Designing a nanobody against a YqcC family protein

How can a nanobody cover a patch of greasy side chains while also satisfying the charged and polar groups mixed in among them? That is the problem posed by this site on the YqcC family protein of Neptunicella marina, where helices and a loop present aliphatic and aromatic surface alongside acids, a lysine and exposed backbone.

The target sequence, which may be one domain of the protein: MNDKDIYLITKYLLTELERHLVASHKWQIAPLDIHQLNSTAPFSCDVMPFENWLQFIFIPKMHVLVDAKHPLPSNMQLLPMAEQSWAGESNLQALLSVLEQFDLHYAGDNA

The starting nanobody: QVQLQESGGGLVQAGGSLRLSCAASAAGFIIYQMGWYRQAPGKERAAAAAAYYGGTTVAADSVKGRFTISRDNAKNTVYLQMNSLKPEDTAVYYCAALAVGLEILGYWGQGTQVTVSS

Co-folded model of the target and the binder:
Amino acid sequence: MNDKDIYLITKYLLTELERHLVASHKWQIAPLDIHQLNSTAPFSCDVMPFENWLQFIFIPKMHVLVDAKHPLPSNMQLLPMAEQSWAGESNLQALLSVLEQFDLHYAGDNA
Amino acid sequence: QVQLQESGGGLVQAGGSLRLSCAASAAGFIIYQMGWYRQAPGKERAAAAAAYYGGTTVAADSVKGRFTISRDNAKNTVYLQMNSLKPEDTAVYYCAALAVGLEILGYWGQGTQVTVSS
Repeated sequence: MNDKDIYLITKYLLTELERHLVASHKWQIAPLDIHQLNSTAPFSCDVMPFENWLQFIFIPKMHVLVDAKHPLPSNMQLLPMAEQSWAGESNLQALLSVLEQFDLHYAGDNA
Repeated sequence: QVQLQESGGGLVQAGGSLRLSCAASAAGFIIYQMGWYRQAPGKERAAAAAAYYGGTTVAADSVKGRFTISRDNAKNTVYLQMNSLKPEDTAVYYCAALAVGLEILGYWGQGTQVTVSS
């Protein structure tokens, strides 16, 4: 996969992630406390729910990286985190599939 | 830095319409979220509607079907079309933006009064 394809794929996946978070009622429009928004933990699981980290940290930061064509993270393992965080919930197949696609594309320099 | 400029509030009869606008200027930031929040007297500030950089819009259930948010990304401007206004829509309406660069920063406008008379 060339560098141009990864940015296009990432834009697509970010849009899909946002759409499915909204559809799954995991999207909030009330702003978080600023301390939660600037946490230094990779997934910020100690200060916010995973869906809030996706909405307020992951997605916006990824847009910055994609727009600037900066190197993108690798080995994210978003699907395992989602499966732990949303254990016992049903009807999340589409949302989990998007997170799996992130993990597959970003694991992927080994091809 | 991010600066927000709001316009469009005022007094209107029940059943009427108003259009709010909010323009953001931001060097060095993506304005990821722009939205409208409202605070009625004695109540906490609550979300009305928001629009996002990727094109998604959301609205609170209490205004769904009556309020429509739209966003012009080229101008970093969001519009709230408010139709079929009710007295319970009376509140101060705040534009808010979530700006993303090296940091993630939240910004609020000064607020604009919307008053719906019965």

Every structure and binding outcome here is a prediction, with no measured affinity behind it. Residues are numbered sequentially along each chain, without an antibody numbering scheme. Each trial modifies the best design so far, initially the starting nanobody, and is compared with it. Mutations are always in the binder.

Trial 1 combines A50I and Y53F in CDR2. A50 rests against target I29, while Y53 lies on target H63 and hydrogen bonds to D67. The variant is expected to be a much weaker binder, and it cannot be placed reliably on the target. Isoleucine may crowd a space suited to alanine, and phenylalanine lacks the hydroxyl for D67, but the two effects cannot be separated.

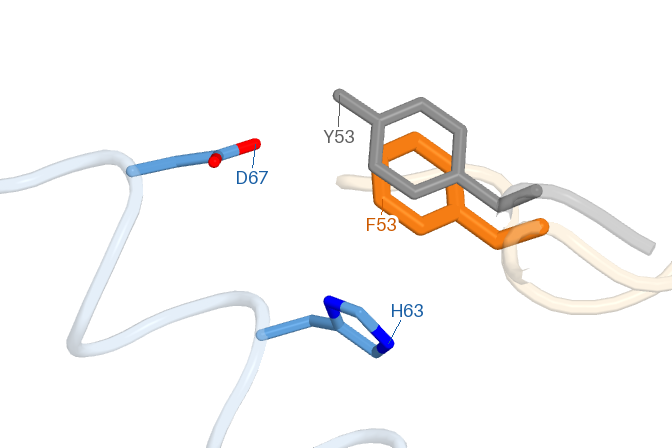
Y53F beside target H63 and D67, with the old side chain gray, the new one orange and target residues blue. Each close-up shows one of several predicted models, with close polar atoms joined by dashes; the text counts only contacts that most of the models share.

Trial 2 makes Y52F in CDR2, with V100P and E103F in CDR3. Y52 touches and hydrogen bonds to target W27, V100 contacts target P60, K61 and V64, and E103 grazes target N38 and K61. Predicted binding is essentially unchanged, so the mutations are not kept. The pose shifts: F52 stays on W27 without the hydrogen bond, P100 retains only V64, and F103 reaches target L32, L37, F56 and I57. The new hydrophobic contacts may offset these and other losses.

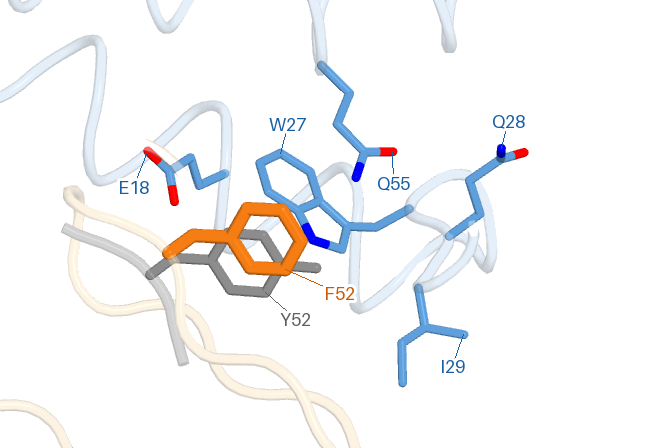
Y52F with target E18, W27, Q28, I29 and Q55.

Trial 3 tests L102D in CDR3, where the leucine hydrogen bonds through its backbone to target K61. The change is predicted to be harmless but no improvement, and it is set aside. D102 keeps that bond, although binder Y32 loses touch with target W27. A contact made by the main chain probably depends little on the side chain attached.

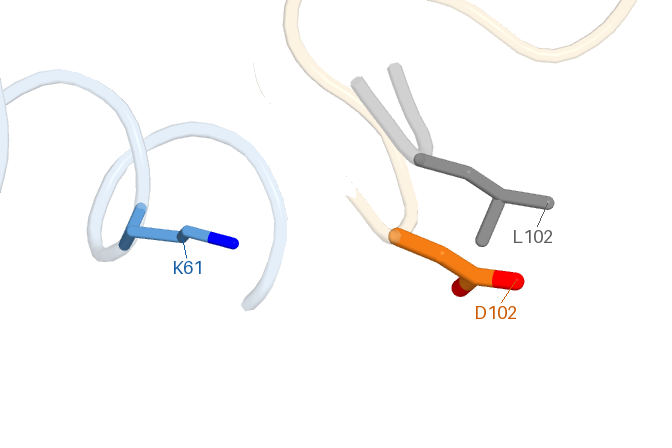
L102D beside target K61.

Trial 4 is T56Y in CDR2. The threonine sits against target E18 and hydrogen bonds to it. This mutation is predicted to weaken binding severely, and no dependable bound arrangement emerges. Both residues carry a hydroxyl, but tyrosine holds it much farther from the backbone, so the ring may not fit where threonine meets the acid.

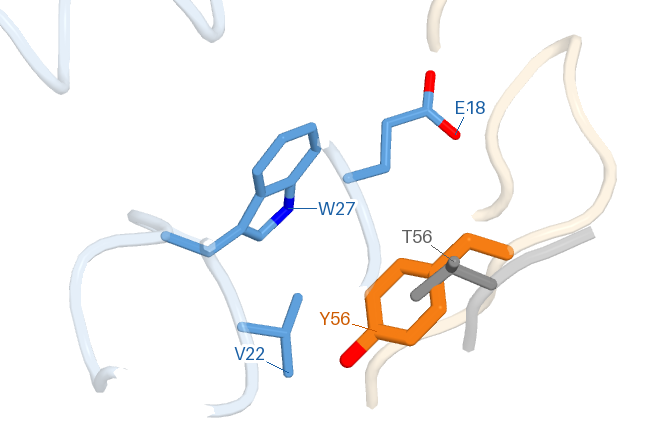
T56Y with target E18, V22 and W27.

Trial 5 pairs T56N, at that same contact with target E18, with I104Y in CDR3. I104 touches target L37, I57 and K61, and its backbone hydrogen bonds to N38. Predicted binding is sharply reduced, with the placement of the nanobody left uncertain. Asparagine may miss threonine's geometry, or tyrosine may be too bulky at 104; either or both could be responsible.

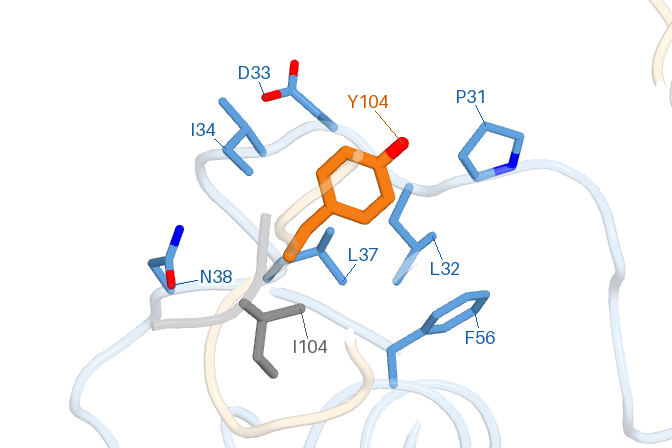
I104Y, overlaid on the earlier design's pose, with target P31, L32, D33, I34, L37, N38 and F56.

Trial 6 introduces Y32Q in CDR1. The tyrosine hydrogen bonds to target E18 and nestles among W27, I59, P60 and H63. The substitution is predicted to be very harmful, and it yields no trustworthy complex. Glutamine can form hydrogen bonds, but it probably cannot replace a broad ring among these largely nonpolar neighbors.

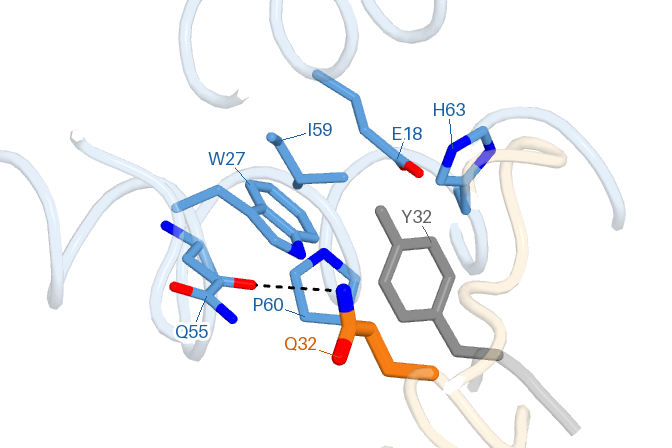
Y32Q with target E18, W27, Q55, I59, P60 and H63.

Trial 7 makes Y52I and Y53S, replacing the tyrosines that contact and hydrogen bond to target W27 (from Y52) and that bridge target H63 and D67 (from Y53). A far weaker binder is expected, and its position on the target is unresolved. Both rings go at once, and serine is probably too short to reach D67, though neither mutation can be blamed alone.

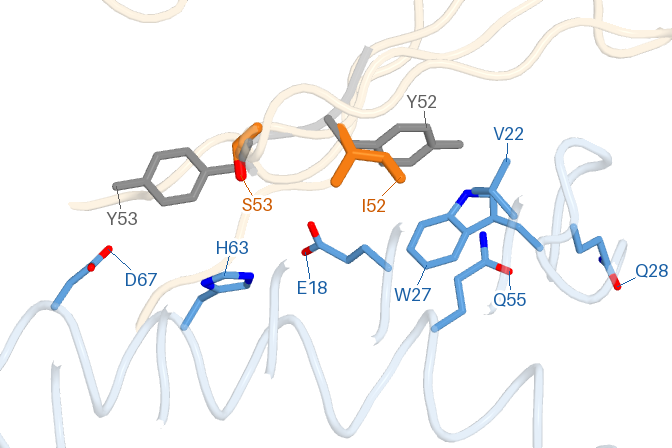
Y52I and Y53S with target E18, V22, W27, Q28, Q55, H63 and D67.

Trial 8 changes all three CDRs with I30L, V58L and L102G. I30 touches target H63, V64 and D67, V58 touches target V22 and I29, and L102 makes its backbone bond to target K61. Together they are predicted to strengthen binding, and this becomes the best design so far. L30 keeps H63 and V64, L58 now meets W27, G102 makes no lasting contact, and binder L98 leaves target F56. The leucines may fit better, or glycine may relax CDR3, but the contacts give no clear explanation and no single mutation earns the credit.

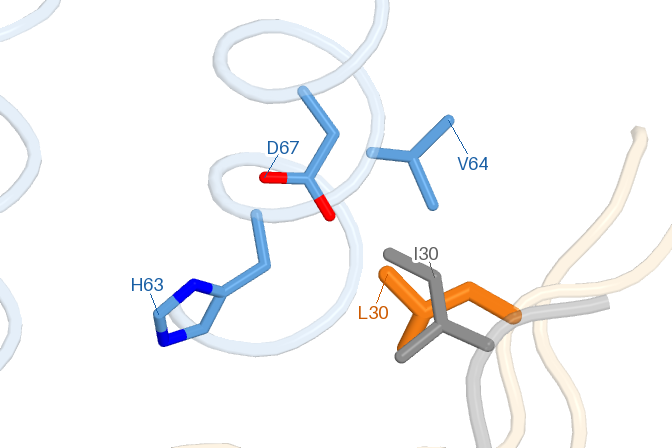
I30L with target H63, V64 and D67.

Trial 9 shortens a CDR3 acid with E103D. In this design the glutamate has no persistent partner on the target. Predicted binding stays about the same, and the mutation is not adopted. D103 touches target N38, a contact that apparently adds little.

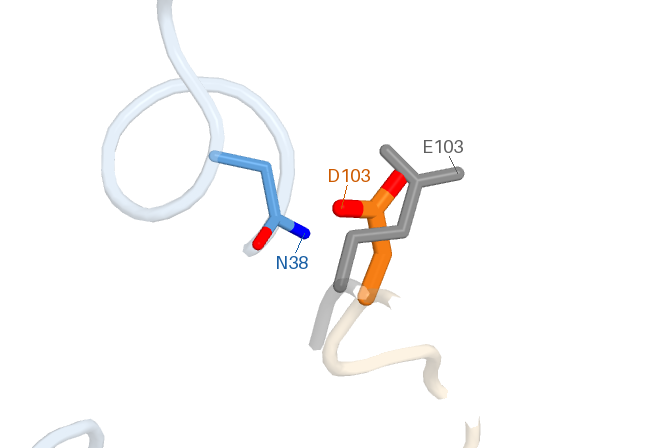
E103D beside target N38.

Trial 10 combines Y53R and I104F. Y53 lies against target H63 and D67 and hydrogen bonds to the latter, while I104 contacts target L37, I57 and K61. The pair is predicted to be strongly harmful, leaving no credible docking. Arginine could pair with D67 but gives up the ring, and phenylalanine may overfill the space at 104. Both aromatic replacements of I104 have come with another mutation, so that reading is tentative.

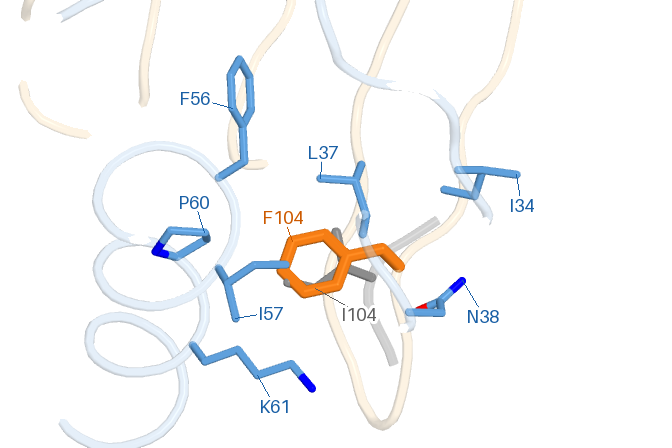
I104F with target I34, L37, N38, F56, I57, P60 and K61.

Trial 11 adds a methyl group to CDR2 with G55A. The glycine only brushes target E18. Predicted binding is greatly reduced, and the binding mode becomes uncertain. So faint a contact does not explain this. Glycine permits backbone angles that other residues resist, and the loop may need them to position its neighbors.

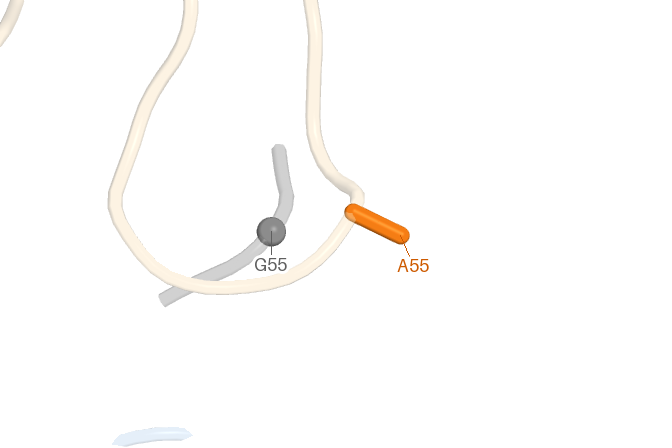
G55A overlaid on the earlier design's pose, with no target residue close enough to draw.

Trial 12 tests Y32N. The tyrosine still hydrogen bonds to target E18 and contacts W27, I59, P60 and H63. The result is expected to be a weaker binder. N32 keeps only P60, and new hydrogen bonds from binder Y52 and T56 to target Q28 and E18, respectively, do not make up the difference. As with glutamine, an amide seems a poor substitute for the ring.

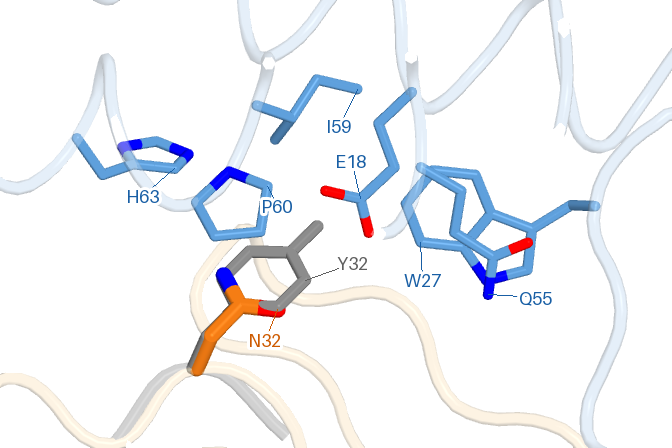
Y32N with target E18, W27, Q55, I59, P60 and H63.

Trial 13 is G54L, at another CDR2 glycine that only skims target E18. Leucine here is predicted to weaken binding greatly, and no convincing complex forms in the model. It may crowd the target or distort the turn, which would fit the result at neighboring G55.

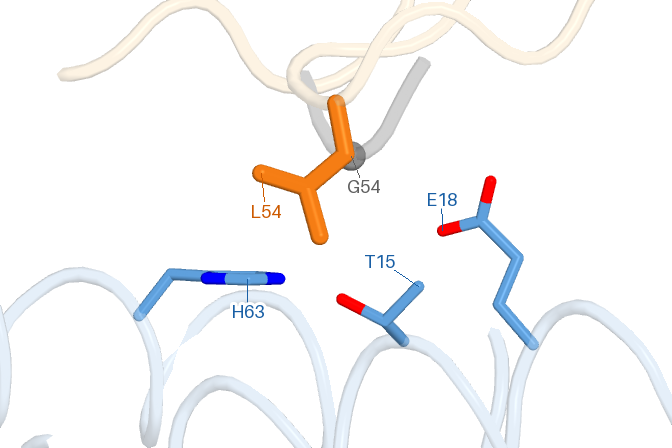
G54L with target T15, E18 and H63.

Trial 14 makes T57L in CDR2, at a threonine with no regular target contact. The mutation is predicted to be helpful and joins the best design so far. L57 does not engage the target either, but other residues rearrange. Binder Y32 gives up target E18 and H63 and hydrogen bonds to the backbone of Q55. Binder Y37 moves its hydrogen bond from the backbone of target I29 to that of A30, and gains contact with L32. The benefit is presumably indirect, perhaps through the way CDR2 sits.

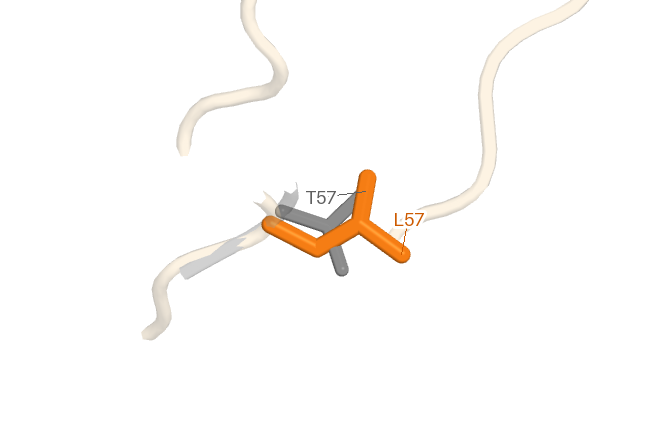
T57L, with no target residue close enough to draw.

Trial 15 introduces two arginines, Y52R and Y107R. Y52 rests on target W27 and hydrogen bonds to the backbone of Q28, while Y107 in CDR3 lightly brushes target L32. This design is expected to be a much weaker binder, and it has no well-defined place on the target. Losing the ring beside W27 is a plausible cause, since phenylalanine was tolerated at 52 and the isoleucine variant was not, but none of these changes was tested alone.

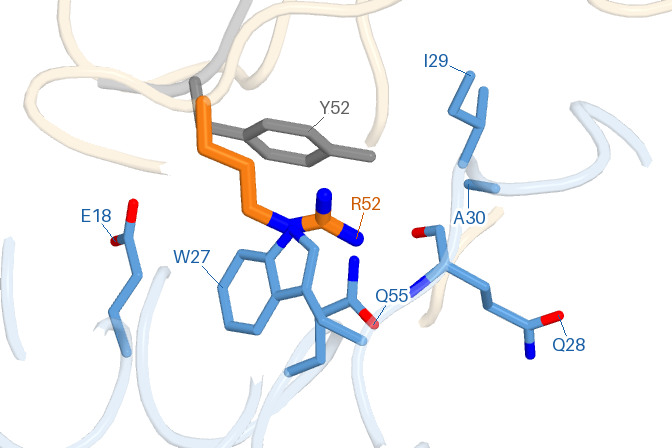
Y52R, overlaid on the earlier design's pose, with target E18, W27, Q28, I29, A30 and Q55.

Trial 16 pairs Q33A in CDR1 with E103D. Q33 hydrogen bonds to the backbone of target A30, and E103 has no settled contact. Predicted binding is improved, and both mutations enter the best design so far. Neither new side chain holds onto the target. Binder Y52 now lies against target I29 and hydrogen bonds to its backbone, Y37 trades its A30 hydrogen bond and L32 contact for packing against A30, and Y32 leaves target W27. Alanine may give the target loop room to settle. E103D alone made little difference earlier, which points toward Q33A, although that test preceded T57L.

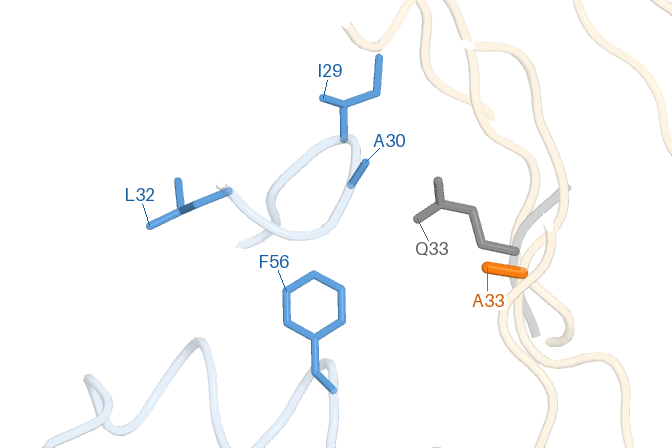
Q33A with target I29, A30, L32 and F56.

Trial 17 combines Y32F, Y53R and L58G. Y32 hydrogen bonds to the backbone of target Q55 and touches I59 and P60, Y53 spans target H63 and D67, and L58 covers target I29. The combination is predicted to weaken binding substantially and is dropped. F32 contacts W27, Q55, I59 and P60 without the hydrogen bond, R53 forms a salt bridge with D67 but leaves H63, and G58 hardly reaches I29. Binder A47 also loses target I29, and T56 no longer packs against target E18. The salt bridge apparently cannot repay these losses, though each mutation's share is unknown.

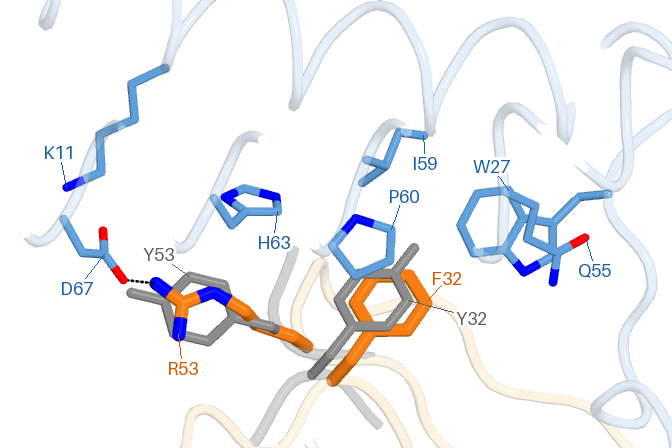
Y32F and Y53R with target K11, W27, Q55, I59, P60, H63 and D67.

The best design overall comes from trial 16 and carries I30L, Q33A, T57L, V58L, L102G and E103D. It is expected to be a much stronger binder than the starting nanobody, and its interface is modelled with confidence.

The final sequence: QVQLQESGGGLVQAGGSLRLSCAASAAGFLIYAMGWYRQAPGKERAAAAAAYYGGTLLAADSVKGRFTISRDNAKNTVYLQMNSLKPEDTAVYYCAALAVGGDILGYWGQGTQVTVSS

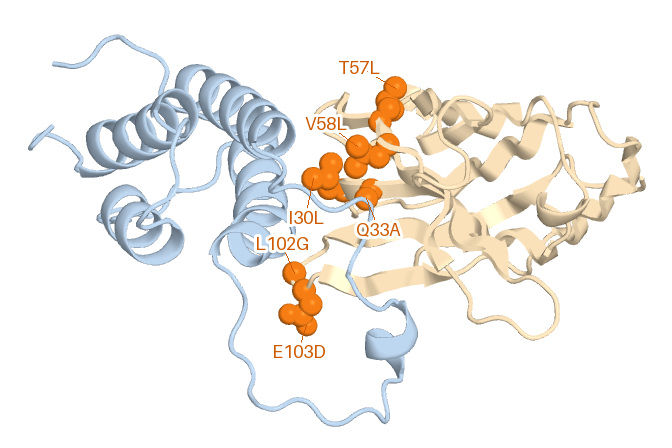
The final complex, with the target pale blue, the binder pale orange and side chains that differ from the start as orange spheres.

For this target, the predictions favor a set of binder tyrosines that combine packing with hydrogen bonding: Y32 at target I59, P60 and Q55, Y52 at target W27, I29, F56 and Q55, and Y53 at target H63 and D67. The evidence is most direct at 32, where both amides reduce predicted binding; at 52, phenylalanine may also serve. Compact T56 suits target E18, with glycines at 54 and 55 beside it. Aliphatic side chains cover much of the rest, with binder L30 on target H63 and V64, A50 and L58 on target I29, and I104 on target I57, P60 and K61.

The predictions also favor leucine at binder position 57 and probably alanine at 33, although neither contacts the target, while 102 and 103 tolerate several side chains. They argue against adding bulk at 54, 55 or 56 and, less certainly because other mutations came along, against bulk at 50, aromatics at 104 and arginine at 52 or 53.